# Side-chain swaps in a nanobody against DivK

The target is DivK, a polar-differentiation response regulator from Gammaproteobacteria, possibly just one domain of it: MYRKPWKRHYLSPGETAEILKVTPASLRGWTRKGILRAETTRGGHRRFPVSEVIRLARIKGLDVESSLLMSFRLLIIDSDIESCMALQKSLSSFAGVSKVRVAHDGFTAGCLVTQFHPDVILLDLNVPGIDSAQICSFIKRDHQTKFIRVIAMCRNCSKKLQKQIVNLGAEVCFSKPLPLNSLKQALGLEDLDD

The starting binder is a nanobody: EVQLVESGGGLVQPGGSLRLSCAASGRTIGSYTMGWYRQAPGKGRELVAGILGFSDITGYADSVKGRFTISRDNAKNTLYLQMNSLRPEDTAVYYCAFLYYDEDDESGEVPYYWGQGTLVTVSS

A model of the two together, with the target as the first chain:
């Protein structure tokens, strides 16, 4: 399935400070003074529109580094701790992936959806205590999270389950163990290695 | 420095009700993911009920669905657990927890911040 190239909409405070070559304290001061516009998520964390960061970087005469603007933050939601550690390590080595975080239960996942600012979620369908369909549906319907890409995974994926989760907004559902080359292709990262 | 203080535990007969409270200080709780956990003697802590900070979506362990209700009152900075139709297997120390993510912590761990717990005993 062909997918359009994906771009980032928001940056975290840390990413913004790095691009603008400032301390977090200066960044907070600029936001208070109206020099740089920020938004606050429902979780109380600041995020910065990419257009605002680029605008201010250009005013300051800074070269805008496109790797951070074109790389993404990845959240793995999966209760299998050891396999998640291995997957996190593998994904952290991909060109085009800037940060990888893991949630092993629904509460950690709920925290990280808003506070980690993920661009992509790898969602295991068999996490105890999580209704994966409900989480996927909420993410894709909510104004603040609908731009987050969702890629599902499961060990025993029936075709019916795969169709169900895709109908709720997931891009694709992979059978575990994840085929890393196919995952790279789904993420749009195969060209970055060249 | 967040402090969480649970209250409302006690001895109750099977079929009875209790309401647990978790008063928070040091931070406003209204946007955080929070939950109630319990620990029976000789067992690990298990999630009972939670409320997600970004949406107020609630979730429950299967063993308590339909009997327990989690809620919060942002004006009082307090999380609640209404427990109905209590059973002997609900006997445990109940803990309030909230989750905080620190972007600057390179480990990426999301530590739990716990209260001291309140004992619930369900016996005839």
């Amino acid at each position: 399935m062909y997918r359009k190239p994906w771009k980032r909409h928001y940056l975290s405070p840390g990413e913004t400070a790095e691009i603008l070559k400032v301390t977090p304290a200066s960044l907070r001061g600029w936001t208070r003074k109206g020099i740089l516009r920020a938004e606050t998520t429902r979780g109380g964390h600041r995020r910065f529109p990419v257009s605002e960061v680029i605008r201010l970087a250009r005013i300051k005469g800074l070269d805008v580094e496109s790797s951070l603007l074109m790389s993404f933050r990845l959240l793995i939601i999966d209760s299998d701790i050891e396999s998640c550690m291995a997957l996190q390590k593998s994904l952290s080595s991909f060109a085009g992936v800037s940060k990888v975080r893991v949630a092993h239960d629904g509460f950690t996942a709920g925290c990280l959806v808003t506070q980690f600012h993920p661009d992509v979620i790898l969602l295991d369908l068999n996490v105890p205590g999580i209704d994966s369909a409900q989480i996927c549906s909420f993410i894709k319907r909510d104004h603040q999270t609908k731009f987050i890409r969702v890629i599902a995974m499961c060990r025993n994926c029936s075709k019916k389950l795969q169709k169900q989760i895709v109908n709720l907004g997931a891009e694709v559902c992979f059978s575990k163990p994840l085929p890393l080359n196919s995952l790279k292709q789904a993420l749009g990262l195969e060209d970055l290695d060249d | 420095e967040v402090q969480l203080v649970e209250s409302g535990g006690g001895l109750v007969q099977p079929g009875g009700s209790l309401r647990l409270s978790c008063a928070a200080s040091g931070r406003t709780i209204g946007s955080y993911t929070m939950g109630w956990y319990r620990q029976a003697p000789g067992k690990g802590r298990e999630l009972v009920a939670g409320i997600l900070g970004f949406s107020d979506i609630t979730g429950y362990a299967d063993s308590v669905k339909g009997r327990f209700t989690i809620s919060r009152d942002n004006a009082k900075n307090t999380l609640y657990l209404q427990m109905n139709s209590l059973r002997p297997e609900d006997t445990a120390v109940y803990y309030c927890a909230f989750l905080y993510y620190d972007e600057d912590d390179e480990s990426g761990e999301v530590p739990y911040y716990w209260g001291q717990g309140t004992l619930v005993t369900v016996s005839s």

The site is mostly helical, spanning target residues Gly106 to Phe116 and Gln134 to Ile139, with Arg73, Lys99 and Arg101 on nearby strands. All structures and effects here come from a prediction model, and real binding may differ.

Numbering runs sequentially along each chain, without an antibody scheme. Each round swaps binder residues in the parent, the best design so far.

## Round 1: p.Gly53Lys + p.Ser55Asn

In CDR2, Gly53 grazes target Arg42 and Ser55 rests on target Phe138. Is this variant a poorer binder than the parent?

Yes, it is predicted to be far poorer, and the model cannot place it reliably. Lysine may crowd the loop or repel the arginine, but the asparagine could also be responsible.

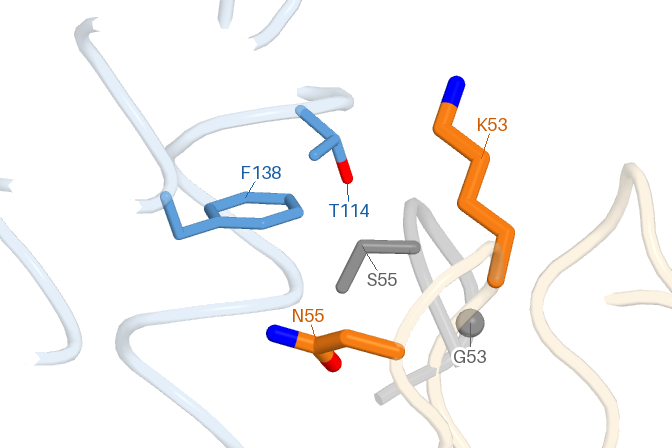
Close-up of p.Gly53Lys + p.Ser55Asn with target Thr114 and Phe138; old side chains are gray, new ones orange and target residues blue. Dashes in these pictures mark polar contacts in a single prediction; the text follows the consensus of the predictions, so the two can differ.

## Round 2: p.Tyr100His

Tyr100 in CDR3 brushes target Cys111 and Gln115. Is affinity likely to be gained or lost?

Likely neither; predicted affinity holds. Histidine makes no lasting contact, while binder Glu103 settles against target Lys99. The tyrosine seems to contribute little, and the parent stays.

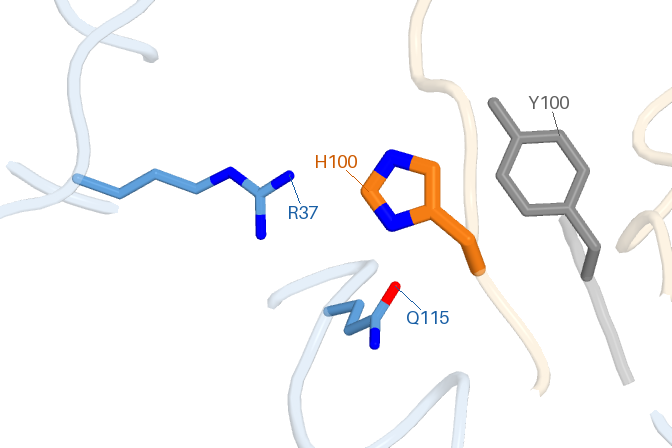
p.Tyr100His with target Arg37 and Gln115.

## Round 3: p.Gly50Tyr

Gly50 in CDR2 lightly touches target Phe107. Does binding rise with tyrosine here?

No, predicted binding falls sharply, and no convincing complex emerges. Glycine probably leaves room for the target's ring, which a tyrosine would obstruct.

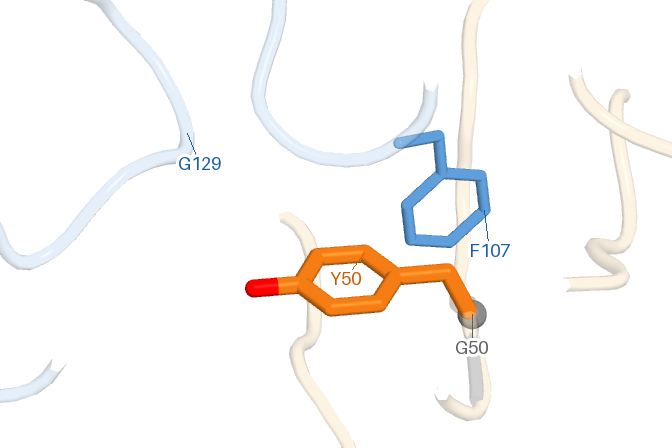
p.Gly50Tyr, laid onto the parent's pose, with target Phe107 and Gly129.

## Round 4: p.Ser55Gly

Ser55 lies against target Phe138. Does removing its side chain make a poorer binder?

No, the two are predicted to be about equivalent. Glycine only skims Phe138, suggesting that the serine's contact is dispensable. The swap is not kept.

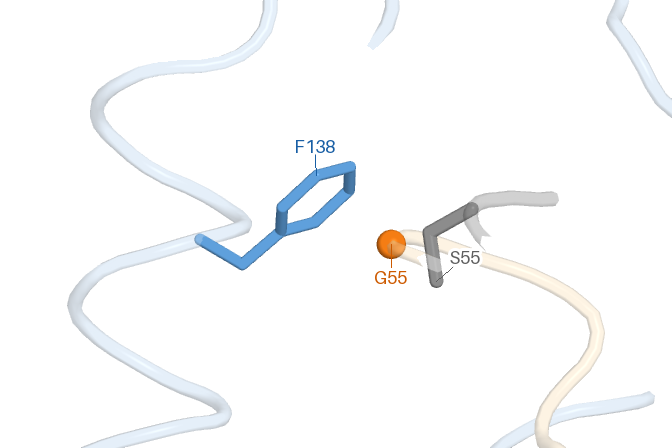
p.Ser55Gly with target Phe138.

## Round 5: p.Gly35Phe + p.Leu99Tyr

Gly35 in CDR1 grazes target Phe107, and Leu99 in CDR3 presses on target Phe107 and Cys111. Is this pair likely to gain or lose affinity?

It is expected to lose a great deal, with no dependable binding arrangement. The added rings may overfill the space around Phe107, though their effects cannot be separated.

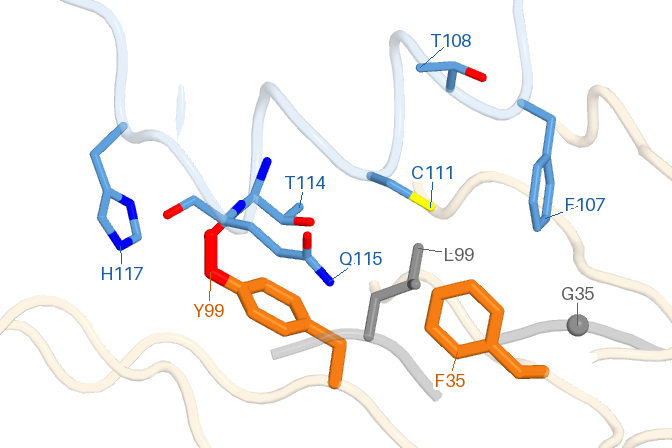
p.Gly35Phe + p.Leu99Tyr with target Phe107, Thr108, Cys111 and Gln115.

## Round 6: p.Leu99Glu + p.Gly108Leu

Leu99 covers target Phe107 and Cys111, while Gly108, also in CDR3, just reaches target Arg101. Does binding rise after these swaps?

No, it drops steeply in the prediction, and the binder's placement becomes uncertain. Burying a charge against a nonpolar patch is probably costly, and replacing glycine may also strain the loop.

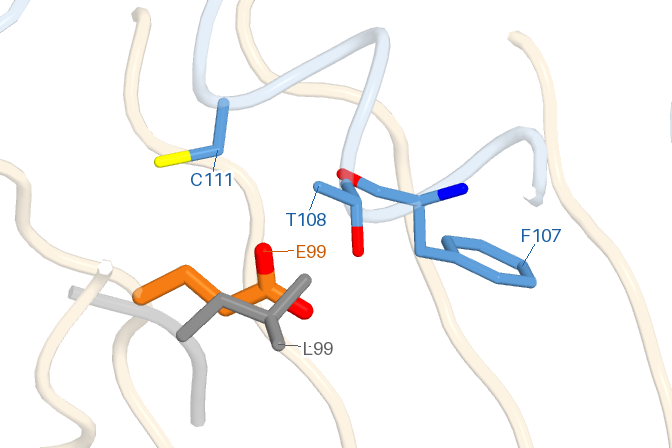
p.Leu99Glu with target Phe107, Thr108 and Cys111.

## Round 7: p.Leu52Val

Leu52 in CDR2 sits against target Phe107 and Gly110. Is the valine variant a poorer binder?

Yes, far poorer by prediction, with no trustworthy pose. Valine is also hydrophobic, but it is shorter and branches next to the backbone, so it probably cannot reach the helix face as leucine does.

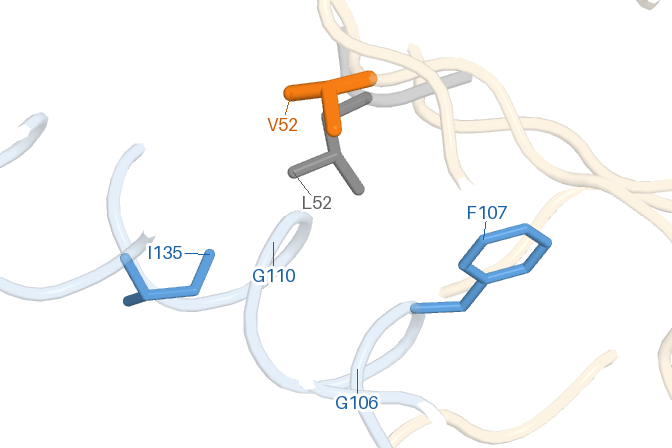
p.Leu52Val, laid onto the parent's pose, with target Gly106, Phe107, Gly110 and Ile135.

## Round 8: p.Gly53Tyr + p.Tyr101Asp

Gly53 brushes target Arg42. Tyr101 in CDR3 lies across target Leu112, Gln115 and Phe116, hydrogen-bonding to target Arg101 and, through its backbone, to Gln115. Will affinity be gained or lost?

A large loss is predicted, and the model finds no settled complex. Aspartate might complement the arginine, but it cannot replace the ring's broad packing. Bulk at binder position 53 may hurt too.

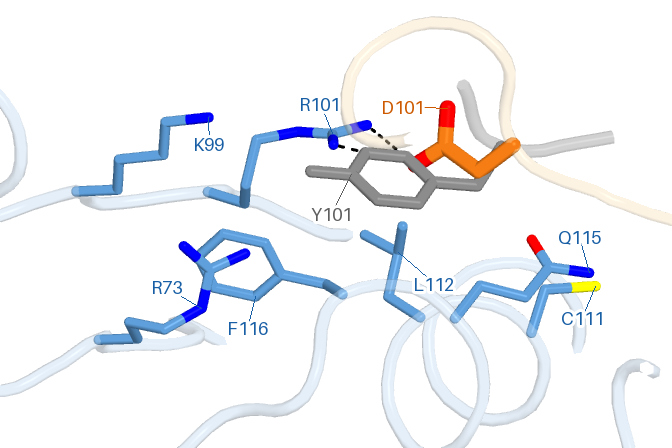
p.Tyr101Asp with target Arg101, Leu112, Gln115 and Phe116.

## Round 9: p.Ile57Leu + p.Tyr100Leu

Ile57 in CDR2 leans on target Gln134, and Tyr100 skims target Cys111 and Gln115. Does binding rise with leucine at both positions?

Yes, predicted binding rises, and this becomes the parent. Leu57 reaches target Phe138 as well as Gln134, Leu100 remains marginal, and binder Glu103 closes against target Lys99. The extra nonpolar contact at Phe138 may help, but neither swap is tested alone.

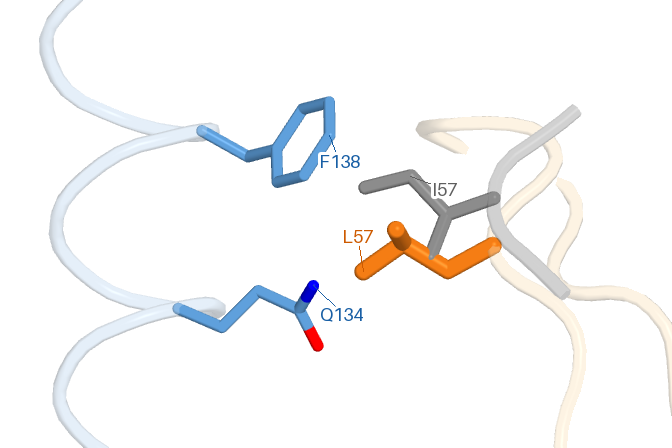
p.Ile57Leu with target Gln134 and Phe138.

## Round 10: p.Leu52Phe + p.Leu57Ile

In this parent, Leu52 meets target Gly110, and Leu57 spans target Gln134 and Phe138. Is the variant a poorer binder?

No, it is modelled as roughly equal, so the parent stays. Phe52 covers target Phe107 and Gly110, Ile57 retains only Phe138, and binder Phe54 loses Gly110. Position 52 seems to accept a larger hydrophobic group, though the swaps could offset each other.

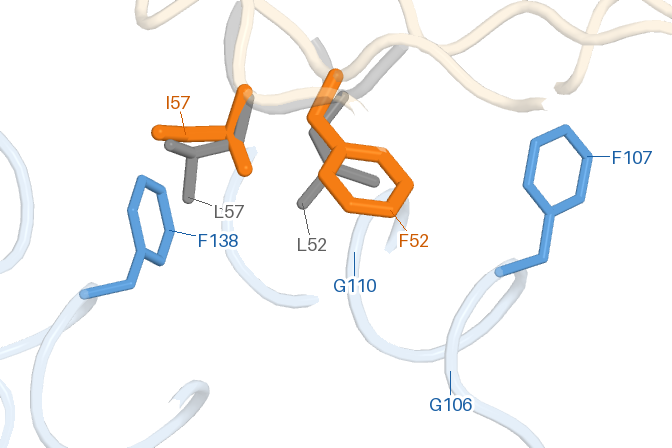
p.Leu52Phe + p.Leu57Ile, with the parent laid onto the new pose, beside target Phe107, Gly110 and Phe138.

## Round 11: p.Met34Phe + p.Gly35Trp

Met34 and Gly35 in CDR1 both touch target Phe107 only faintly. Are aromatic replacements likely to gain or lose affinity?

They are expected to lose affinity. Trp35 does lie against Phe107, while Phe34 has no persistent target contact. Crowding, at the interface or inside the nanobody, may outweigh the added packing.

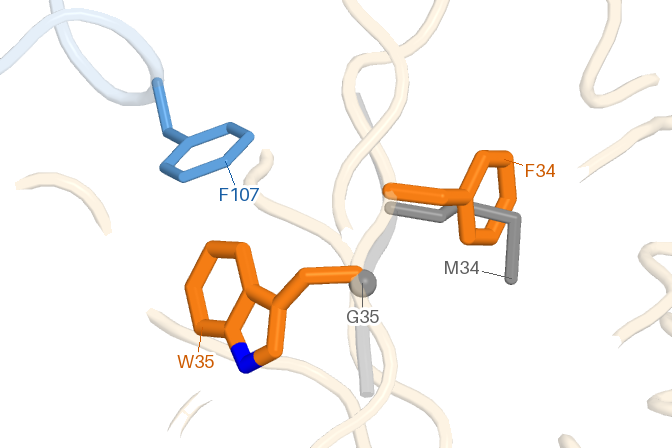
p.Met34Phe + p.Gly35Trp with target Phe107.

## Round 12: p.Pro111Tyr

Pro111 in CDR3 makes no consistent contact with the target. Does binding rise with tyrosine?

Yes, it rises in the prediction, and the swap is carried forward. Tyr111 has no lasting contact either, so the contacts do not explain the gain. Removing proline may let the loop sit more favorably.

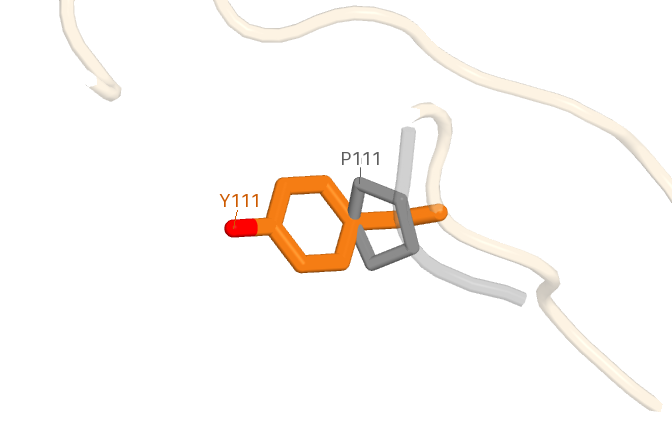
p.Pro111Tyr, with no target residue close enough to draw.

## Round 13: p.Leu99Glu + p.Glu103Gly

Leu99 now contacts target Phe107, Thr108 and Cys111, and its backbone hydrogen-bonds to target Gln115. Glu103 in CDR3 forms salt bridges with target Arg73 and Lys99, also meeting the lysine through packing and a backbone hydrogen bond. Is this variant a poorer binder?

Yes, it is predicted to be much poorer and cannot be placed with confidence. The pair removes a charge from a complementary spot and adds one at a greasy spot; either could explain the loss.

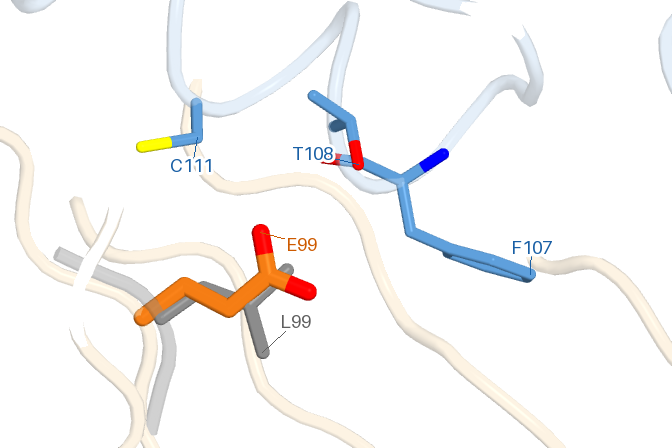
p.Leu99Glu with target Phe107, Thr108 and Cys111.

## Round 14: p.Leu52Arg + p.Glu103Tyr

Leu52 rests on target Phe107, and Glu103 pairs with target Arg73 and Lys99. Is affinity likely to grow or shrink?

It is expected to shrink greatly. Arg52 touches target Gly110 instead, and Tyr103 lies against target Arg73 and Phe116 without the salt bridges. Both the lost charge pairing and the new charge beside a nonpolar surface plausibly contribute.

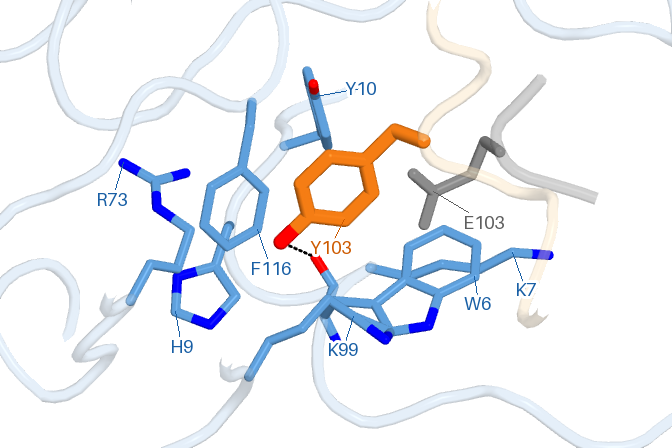
p.Glu103Tyr, with the parent laid onto the new pose, beside target His9, Arg73, Lys99 and Phe116.

## Round 15: p.Ser55Gly + p.Leu100Gly

Ser55 sits against target Phe138, and Leu100 grazes target Cys111 and Gln115. Does binding rise with glycine at both?

Yes, computed binding rises, making this the parent. The Gly55 backbone hydrogen-bonds to target Asp142, while Gly100 only brushes Cys111. In CDR1, Ser31 gains backbone hydrogen bonds to target Thr114 and Gln115, and Thr33 bonds to the backbone of target Gly110. Binder Leu99 and Tyr101 lose their backbone bonds to Gln115.

The glycines may let the loops settle closer. Since p.Ser55Gly alone changed little in an earlier parent, the gain may need Gly100 or the swaps kept since then.

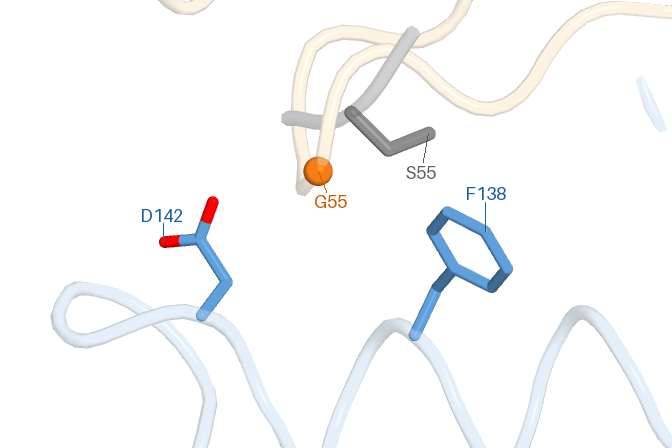
p.Ser55Gly with target Phe138 and Asp142.

## Round 16: p.Gly53Leu + p.Asp105Tyr

Gly53 now skims target Thr114 and Asp142, and Asp105 in CDR3 just reaches target Arg101. Is the variant a poorer binder?

Yes, a far poorer one in the model. Leu53 meets target Gly110, Val113 and Phe138, while Tyr105 holds no contact. The binder moves, losing the newly gained CDR1 hydrogen bonds. Its Phe54 reaches target Arg42, and its Asp56 lands on Phe138, near the like charge of target Asp142.

Leucine probably wedges CDR2 out of place. Every replacement of Gly53 fares badly, though always alongside another swap.

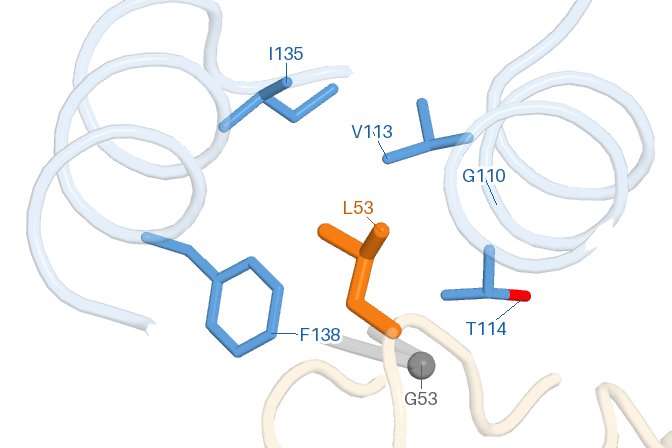
p.Gly53Leu with target Gly110, Val113, Thr114 and Phe138.

## Round 17: p.Phe54Gly + p.Gly55Ser

Phe54 in CDR2 nestles among target Gly110, Val113, Thr114, Ile135, Phe138, Ile139 and Asp142, and the Gly55 backbone bonds to Asp142. Will affinity be gained or lost?

A heavy loss is expected. Gly54 falls out of contact and Ser55 only grazes Phe138. Binder Tyr112 picks up target Thr108, but Ser31 loses its bond to target Thr114, and Thr33 its bonds to target Gly110 and Cys111. Emptying the largely hydrophobic pocket is the likelier cause, since earlier parents tolerate Ser55.

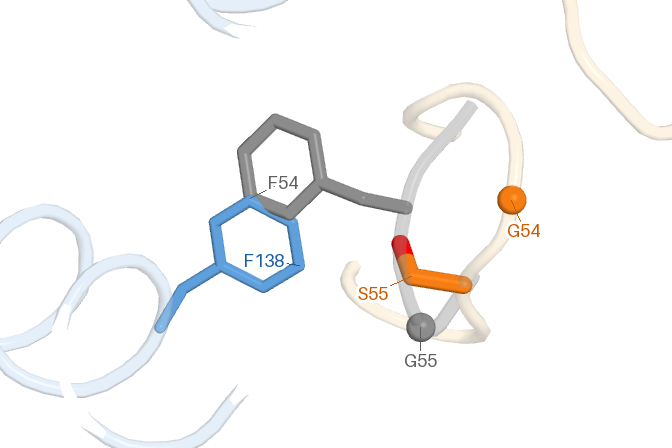
p.Phe54Gly + p.Gly55Ser, with the parent laid onto the new pose, beside target Phe138.

## Round 18: p.Gly108Gln + p.Val110Phe

In CDR3, Gly108 brushes target Arg101, and Val110 fits against target Thr108, Cys111 and Leu112. Does binding rise after these swaps?

No, predicted binding falls a long way. Gln108 keeps no contact, while Phe110 meets the same residues as valine. Binder Glu109 gains a salt bridge to target Arg101, but Leu52 loses target Phe107, and both Leu52 and Leu57 lose target Ile130. The larger ring may lever CDR2 away, or the loop may need its glycine.

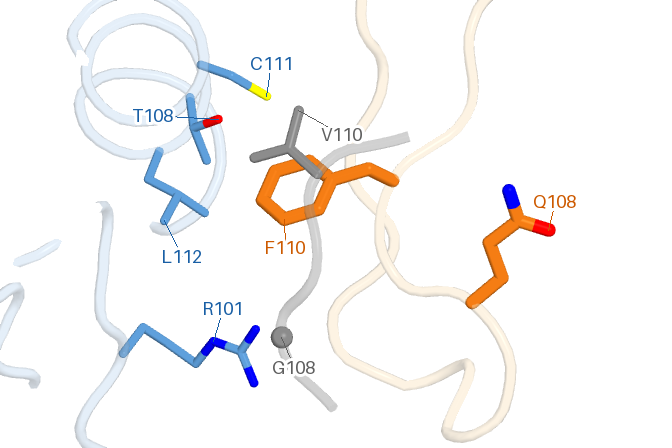
p.Gly108Gln + p.Val110Phe with target Arg101, Thr108, Cys111 and Leu112.

## The resulting design

The best design comes from round 15 and carries p.Ser55Gly + p.Ile57Leu + p.Tyr100Gly + p.Pro111Tyr. Its interface is confidently modelled, and it is predicted to bind far better than the start.

Its sequence is: EVQLVESGGGLVQPGGSLRLSCAASGRTIGSYTMGWYRQAPGKGRELVAGILGFGDLTGYADSVKGRFTISRDNAKNTLYLQMNSLRPEDTAVYYCAFLGYDEDDESGEVYYYWGQGTLVTVSS

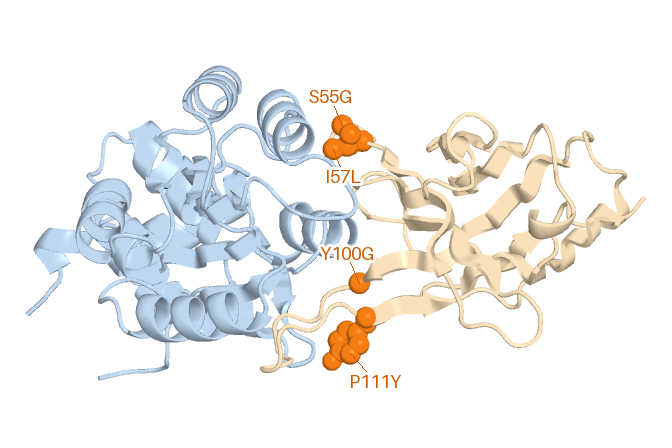
The whole final complex, with the target pale blue, the binder pale orange and side chains that differ from the start as orange spheres.

## What DivK wants from a binder

The predictions favor hydrophobic side chains fitted closely to the target's helices. Binder Phe54 fills the pocket between target Val113 and Phe138, with Leu57 alongside. Binder position 52 suits leucine, or possibly phenylalanine, against target Phe107 and Gly110. Binder Leu99 and Val110 cover the area around target Cys111.

Toward the strands, they favor binder Tyr101, combining ring packing with a hydrogen bond to target Arg101, and an acidic residue at binder position 103 facing target Arg73 and Lys99. Binder Ser31 and Thr33 add hydrogen bonds along the helix. The best combination also has glycine at binder positions 55 and 100, and tyrosine in place of proline at 111.

The predictions disfavor valine at binder position 52 and tyrosine at 50. With less certainty, because these swaps come in pairs, they also argue against enlarging binder Gly35, Gly53, Gly108 or Val110, charging positions 52 or 99, and removing the rings at 54 and 101 or the charge at 103.